The target is the S1 motif domain-containing protein: MAREEIKGTGVDGNYWKPNQEGQEIEGKIIEFISGDYGEQMTIKTPDGNMIDLPAHSDLQDKQRFLKEGDYIYVTLEKLIPNSNPKYNDKKVYKVEREVEEQEKLDD

The starting binder is a nanobody (VHH), numbered sequentially along its chain: QVQLVESGGGLVQSGDSLRLSCTASGRLENMFDVGWYRQAPGKRRELVADIFGHGGENYADSVKGRFTISRDNTKDTVYLQMNSLKPEDTAVYYCNAYRRADRSSYWGKGTQVTVSS

This is the structural model for those sequences.
């Protein structure tokens, strides 16, 4: 008899709050919003749900290269332990954007 | 504050066409991301087609070439023309719109489309 590990997506209500390496979310960027902890992205997932992404520094650094309408995949790539146990682990993200494949016309 | 009302669903045979309508109680022109989703029994809700911003149309691969989304802002209505219907298209179809002014997503209550083989 085999067992397999079940991993959650990190979605909690209208927010993505990943806490396990490899958790991923995807969707279309609807807008950039100002939250209590800086600029965040709101995305629309494939089922039409509106989800706010975290206001974490690593993600904020990367999102400035993105625009509304981009379709993205965001993965929690790494949790880096904080040396001071009073503070949360640092979260490092992988961010990918779908791009249109350009065909070169031979004339 | 905004209501979306779908109409046009029904029972049809494979190969038939249907046109869905979604009428907004407010100005559709003020809605940013407008589209159609569907949910079949036992499946997750999925995008069918949407209009993003000022008219960029997007379609699910399964409906490309068969379905056409359009909007008429003078009637505050979004349409989904569904041609060459297949049994796999059987689902409840939902209209959705995002209003930036209040940062809210609005859903209709859905209209049933059933395609018999």
């Amino acid at each position: 008899m085999a067992r397999e590990e079940i991993k959650g997506t990190g979605v909690d209500g209208n927010y993505w709050k990943p806490n396990q390496e490899g958790q991923e979310i995807e969707g279309k960027i609807i807008e950039f919003i100002s939250g209590d902890y800086g600029e965040q992205m709101t995305i629309k997932t494939p089922d039409g749900n509106m989800i706010d992404l975290p206001a974490h520094s690593d993600l904020q650094d990367k999102q400035r290269f993105l625009k509304e309408g981009d379709y993205i995949y965001v993965t929690l790539e790494k949790l880096i332990p904080n040396s001071n146990p009073k503070y949360n682990d640092k979260k490092v993200y992988k961010v990918e954007r779908e791009v249109e494949e350009q065909e070169k016309l031979d004339d | 504050q905004v209501q979306l009302v779908e109409s046009g669903g029904g029972l049809v045979q494979s190969g038939d066409s249907l046109r869905l309508s979604c009428t907004a109680s407010g100005r559709l022109e003020n809605m940013f991301d407008v589209g159609w989703y569907r949910q079949a029994p036992g499946k997750r809700r999925e995008l069918v087609a949407d209009i993003f911003g000022h008219g960029g149309e997007n379609y699910a691969d399964s409906v490309k070439g068969r379905f056409t989304i359009s909007r008429d802002n003078t009637k505050d209505t979004v349409y989904l023309q569904m041609n060459s219907l297949k049994p796999e298209d059987t689902a409840v179809y939902y209209c959705n719109a995002y209003r930036r002014a209040d940062r809210s997503s609005y859903w209709g209550k859905g209209t049933q489309v059933t395609v018999s083989s």

All structures here are predicted, and every verdict on binding is computed from them rather than measured.

The first variant of the binder is p.Asp33Phe + p.Phe52Thr + p.Arg103Thr. Asp33 pairs with target Lys28 and Lys44, Phe52 rests on target Lys28, Ile30, Glu68 and Gly69, and Arg103 forms salt bridges with target Glu31 and Asp52. The swaps are predicted to diminish binding sharply. No reliable pose emerges, perhaps because charge pairing and aromatic packing go together, and the starting design remains the parent.

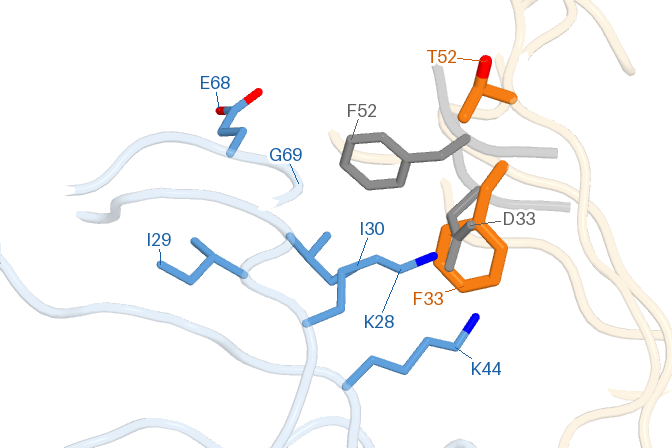
The swaps p.Phe52Thr + p.Asp33Phe are overlaid on the parent's pose, with old side chains gray, new ones orange and target residues, including Lys28, Ile30 and Lys44, blue. These views use one predicted model apiece and draw its polar contacts as dashes; the text follows the consensus of the predictions, so the two can differ.

In p.Asn58Ser + p.Arg99Asp + p.Ser105Asn, only Ser105 starts with any steady contact, grazing target Met50. By the model, this variant is more likely to bind, and it becomes the parent. Ser58 hydrogen-bonds to target Lys28, while Asn105 bonds to the backbone of target Gly48 and lies against Met50. These additions plausibly outweigh the loss of binder Asp33's bridge to Lys28.

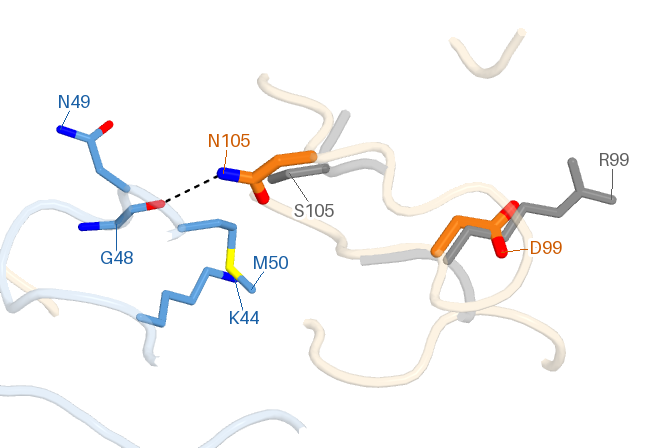
The swaps p.Ser105Asn + p.Arg99Asp appear with target Gly48 and Met50.

Next, p.Asn96Gly + p.Tyr98Lys + p.Arg103Pro alters CDR3. Asn96 hydrogen-bonds to target Lys44, Tyr98 covers target Ile30 and Met50, and Arg103 pairs with target Glu31 and Asp52. The model finds binding far less likely and cannot place the binder with confidence. Besides removing contacts, glycine and proline may disturb the loop's shape.

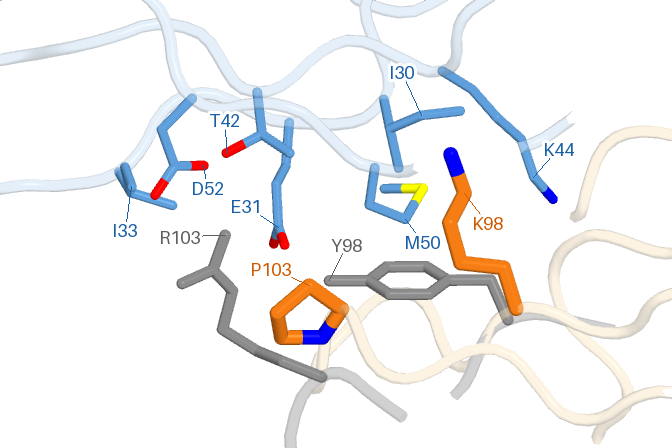
Overlaid on the parent's pose, p.Tyr98Lys + p.Arg103Pro is shown with target Glu31, Met50 and Asp52.

The variant p.Asp33Gln + p.Phe52Glu + p.Ser58Gly replaces a salt bridge to target Lys44, the ring over target Ile30 and a hydrogen bond to target Lys28. Predicted binding diminishes. Gln33 hydrogen-bonds to Lys44 and Glu52 pairs with Lys28, but Gly58 makes no steady contact. The new charge pair probably cannot replace the ring's broad packing.

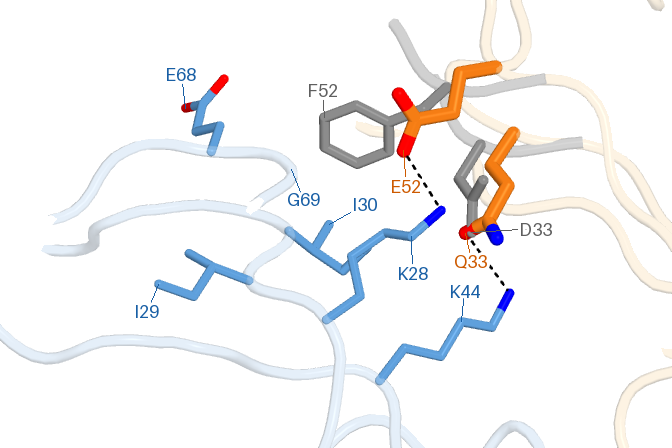
Target Lys28, Ile30 and Lys44 accompany p.Phe52Glu + p.Asp33Gln.

With p.Met31Ile + p.Arg100Ser, the binder exchanges a methionine that has no steady contact and an arginine that bridges target Glu31 and Glu68. It is less likely to bind, by the model. Ser100 only brushes Glu31, and the lost charge pairing seems to outweigh new bonds from binder Asp33 to target Lys28 and from binder Asn105 to target Lys44.

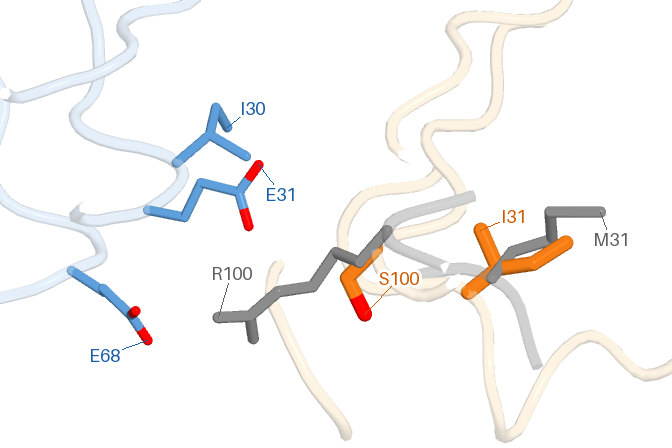
The swaps p.Arg100Ser + p.Met31Ile are drawn with target Glu31 and Glu68.

The same arginine swap recurs in p.Glu57Ile + p.Arg100Ser, alongside a change at a CDR2 position with no steady target partner. This pair is predicted to diminish binding greatly. The pose shifts, and binder Arg45 stops packing against target Asp47. Losing the arginine's bridges probably contributes, but Ile57 makes no steady contact that would explain the larger drop.

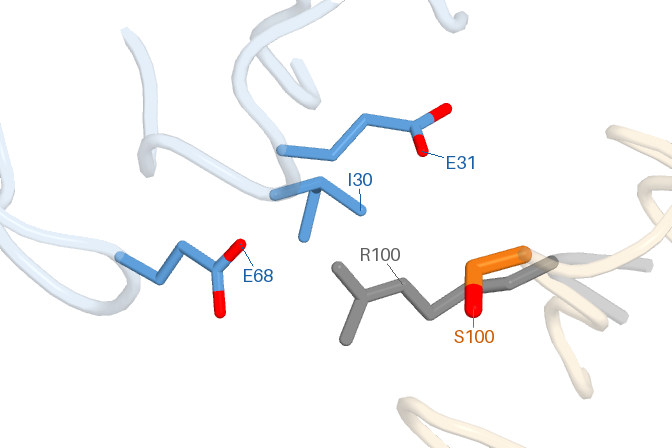
Target Ile30, Glu31 and Glu68 are shown around p.Arg100Ser.

In p.Phe32Arg + p.Phe52Gln + p.Tyr98Ile, each outgoing aromatic ring touches target Ile30. Binding becomes much less likely in the model. Arg32 pairs with target Glu31, Gln52 meets target Lys28, and Ile98 leans on target Lys44 and Met50. None reaches Ile30, and binder Asp33 and Arg100 lose their salt bridges, so both packing and charge pairing appear to suffer.

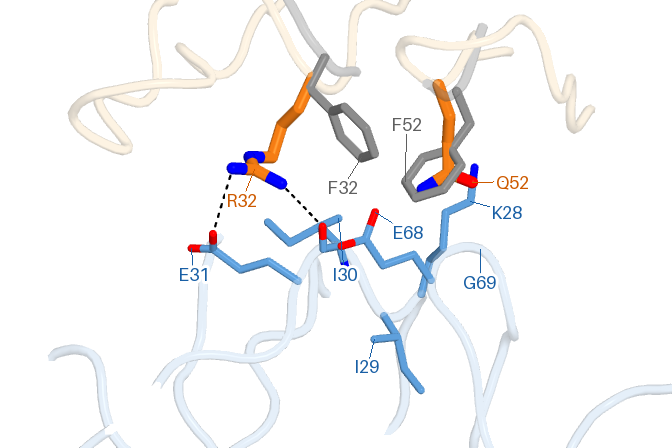
The swaps p.Phe52Gln + p.Phe32Arg appear with target Lys28, Ile30 and Glu31.

The variant p.Phe32Lys + p.Glu57Ile + p.Arg100Ser changes a ring on target Ile30, a glutamate without steady contact and the arginine bridging target Glu31 and Glu68. It is predicted to boost binding and becomes the parent. Lys32 keeps the Ile30 contact and forms a salt bridge with Glu68. Only this swap separates the variant from p.Glu57Ile + p.Arg100Ser, so the lysine makes the difference, probably by taking over the arginine's pairing with Glu68.

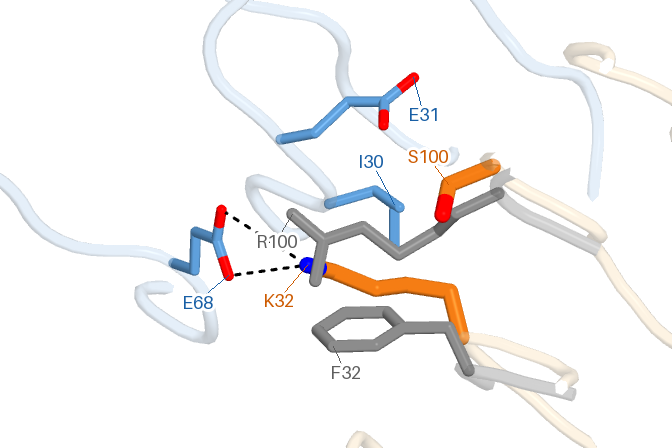
Target Ile30, Glu31 and Glu68 frame p.Phe32Lys + p.Arg100Ser.

Then p.Lys32Phe + p.Ser100Lys moves the positive charge from CDR1, where it pairs with target Glu68, to a CDR3 position that skims target Glu31. The model rates this variant less likely to bind. Lys100 does reach Glu68, but Phe32 only grazes target Ile30 and Glu68. Position 32 seems the better home for lysine, whose hydrocarbon stem can lie on Ile30 there.

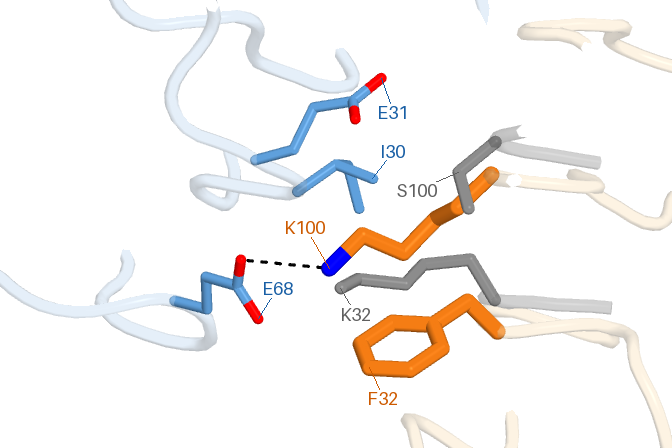
The swaps p.Lys32Phe + p.Ser100Lys are shown beside target Ile30, Glu31 and Glu68.

In p.Asp50Leu + p.Tyr98Asp, the old aspartate pairs with target Lys28, while the tyrosine spans target Ile30 and Met50 and hydrogen-bonds to Glu31. Predicted binding falls steeply, with no dependable pose. Leucine cannot balance the lysine's charge, and Asp98 may repel Glu31.

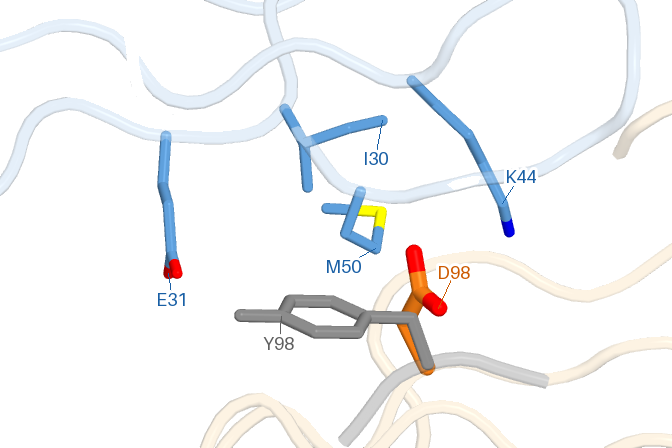
Set onto the parent's pose, p.Tyr98Asp appears with target Ile30, Glu31 and Met50.

The swaps p.Ser58Pro + p.Asn96Asp + p.Asn105Leu replace a light contact with target Lys28 and hydrogen bonds to target Lys44 and Gly48. By the model, the result is far less likely to bind. Asp96 pairs with Lys44, Leu105 rests on target Met50, and binder Lys32 and Asp33 gain salt bridges. The lost Gly48 bond or proline's rigid backbone may matter, but the contacts do not explain so large a drop.

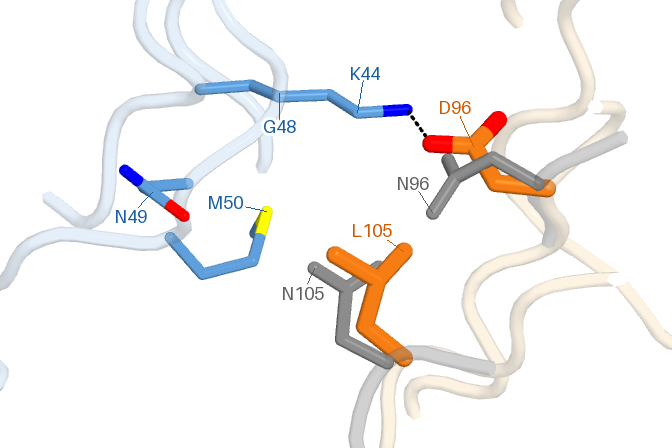
Target Lys44, Gly48 and Met50 accompany p.Asn105Leu + p.Asn96Asp.

The variant p.Phe52Asn + p.Ser58Ile + p.Asn105Leu exchanges the ring spanning target Lys28, Ile30, Glu68 and Gly69, the serine near Lys28 and the amide bonded to target Gly48. Binding is predicted to diminish markedly. Asn52 retains only Lys28, Ile58 meets target Lys28 and Tyr71, and Leu105 keeps target Met50. The added nonpolar contact apparently cannot repay the missing ring and backbone bond.

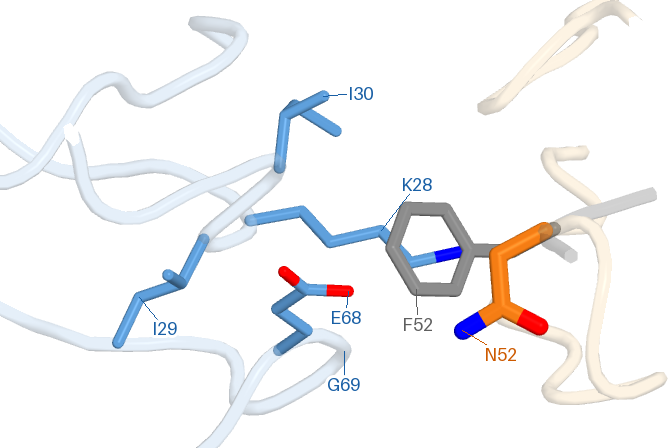
The swap p.Phe52Asn is drawn with target Lys28, Ile30, Glu68 and Gly69.

Both residues replaced in p.Asp50Glu + p.Phe52Arg engage target Lys28, one by charge and the other by packing. The model makes binding far less likely and settles on no trustworthy arrangement. Glutamate may be too long for the existing bridge, and arginine would bring a like charge toward the lysine.

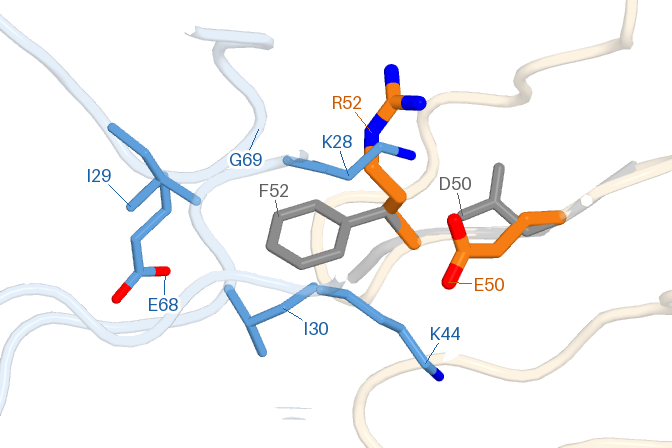
Superimposed on the parent's pose, p.Phe52Arg + p.Asp50Glu is shown with target Lys28, Ile30 and Glu68.

Next comes p.Phe52Trp + p.Tyr98Arg, at the rings that share target Ile30. A large loss of binding is predicted. Trp52 covers target Lys28, Ile29, Ile30 and Gly69 but leaves Glu68, while Arg98 pairs with target Glu31 and bonds to the Ile30 backbone. Binder Lys32 and Asp33 lose their hold on Ile30, suggesting that the new side chains crowd their neighbours.

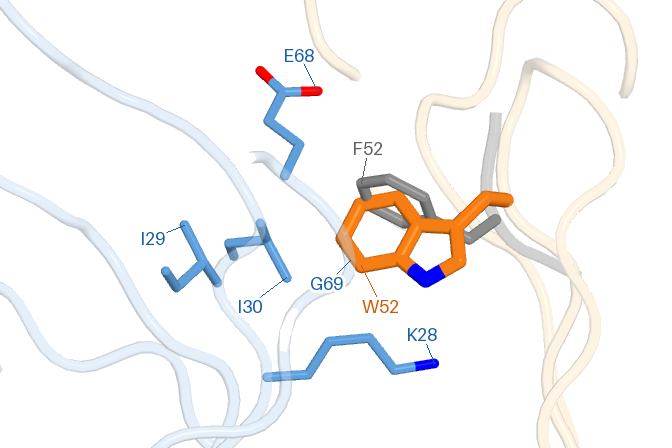
Target Lys28, Ile29, Ile30 and Gly69 appear around p.Phe52Trp.

In p.Lys32Asn + p.Asp50Tyr + p.Arg103Gly, every outgoing residue is charge-paired: Lys32 with target Glu68, Asp50 with target Lys28, and Arg103 with target Glu31 and Asp52. This variant is much less likely to bind, by the model. Its placement is uncertain, plausibly because so much charge complementarity disappears at once.

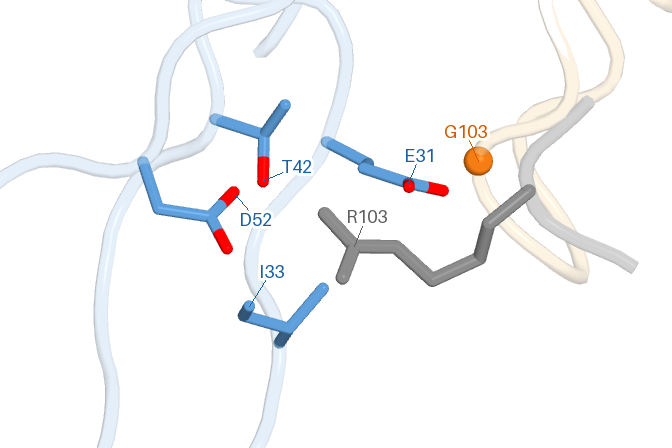
The swap p.Arg103Gly is overlaid on the parent's pose with target Glu31, Thr42 and Asp52.

The swaps p.Asn96Ala + p.Arg103Lys + p.Asn105Asp alter the amides bonded to target Lys44 and Gly48, and the arginine engaging target Glu31, Thr42 and Asp52. They are predicted to diminish binding strongly. Lys103 preserves the arginine's polar contacts, but Ala96 has no steady partner and Asp105 merely brushes Gly48. The lost amide bonds are a likely cause, since aspartate, unlike asparagine, cannot donate a hydrogen bond to a backbone carbonyl.

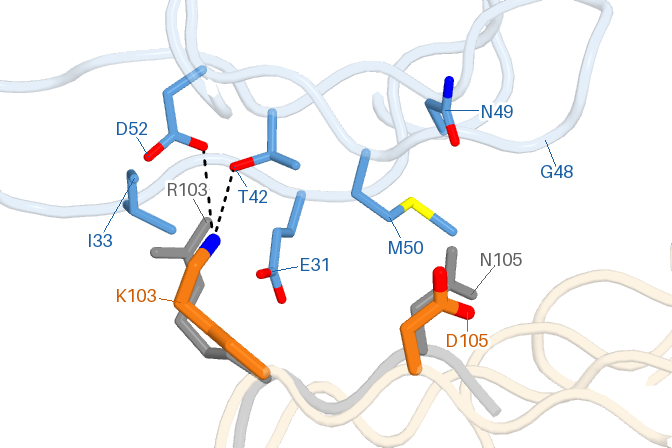
Target Glu31, Gly48 and Asp52 are drawn with p.Arg103Lys + p.Asn105Asp.

In p.Asp33Ile + p.Gly56Leu, the aspartate touches target Ile30 and pairs with target Lys44, while the glycine has no steady contact. The model predicts a boost in binding, making this the parent. Binder Ile33 rests on Ile30, and Leu56 skims target Glu68 and Gly69. Binder Tyr37 now lies against Lys44, and binder His54 hydrogen-bonds to Glu68. A nonpolar neighbour may suit Ile30 better than a carboxylate, though neither swap is tested alone.

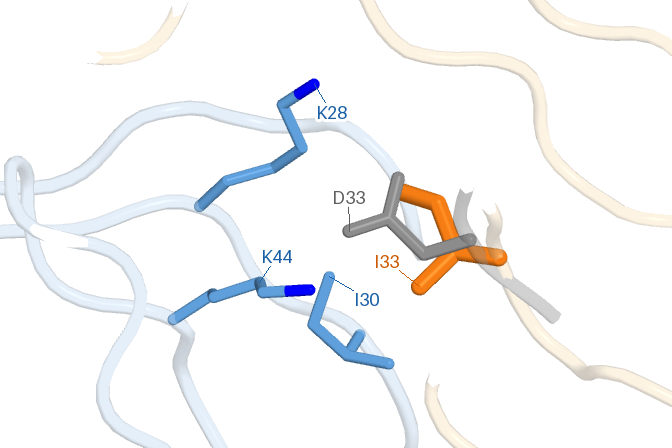
The swap p.Asp33Ile appears with target Lys28, Ile30 and Lys44.

The variant p.Leu56Phe + p.Ser58Asp + p.Arg103Gln changes the leucine near target Gly69, the serine bonded to target Lys28 and the arginine bridging target Glu31 and Asp52. It is less likely to bind, by the model. Phe56 grazes Gly69 and Asp58 pairs with Lys28, but Gln103 only skims target Glu31 and Ile33. Binder Phe52 and His54 also let go of target Glu68, so the losses probably exceed the gain.

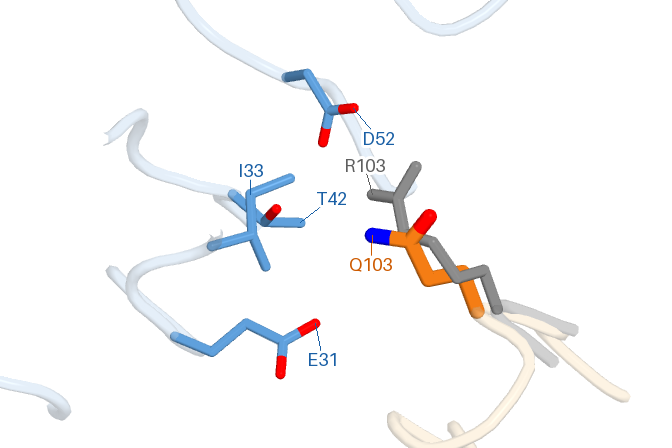
Target Glu31, Ile33, Thr42 and Asp52 accompany p.Arg103Gln.

The best design carries p.Phe32Lys + p.Asp33Ile + p.Gly56Leu + p.Glu57Ile + p.Asn58Ser + p.Arg99Asp + p.Arg100Ser + p.Ser105Asn and is, by the model, far more likely to bind than the starting nanobody.

Its sequence is: QVQLVESGGGLVQSGDSLRLSCTASGRLENMKIVGWYRQAPGKRRELVADIFGHGLISYADSVKGRFTISRDNTKDTVYLQMNSLKPEDTAVYYCNAYDSADRSNYWGKGTQVTVSS

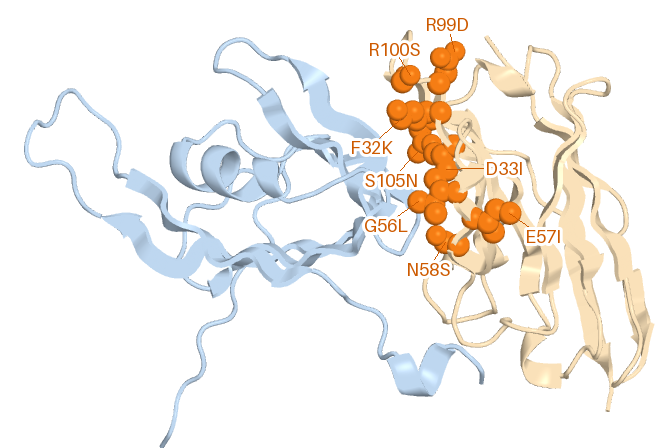
The final complex shows the target in pale blue and the binder in pale orange, with side chains changed from the start as orange spheres.

The predictions favor a binder that covers target Ile30 with nonpolar surface and matches the charges around it. Binder Phe52, Tyr98, Ile33 and the stem of Lys32 provide the cover. Positive side chains meet the acidic residues, with Lys32 facing target Glu68 and Arg103 facing target Glu31 and Asp52. Target Lys28 is served by the binder's short, acidic Asp50 and small, polar Ser58, while neutral amides at binder positions 96 and 105 suit target Lys44 and the Gly48 backbone. Binder framework residues Tyr37, Arg45, Leu47 and Trp107, never varied here, hold the target's stretch from Lys44 to Gly48.

Although the swaps come in groups, the predictions weigh against replacing the binder's rings at 52 and 98, its amides at 96 and 105, or Asp50 and Arg103. They also disfavor leaving target Glu68 without a positive partner, and trading established packing or hydrogen bonds for an extra salt bridge.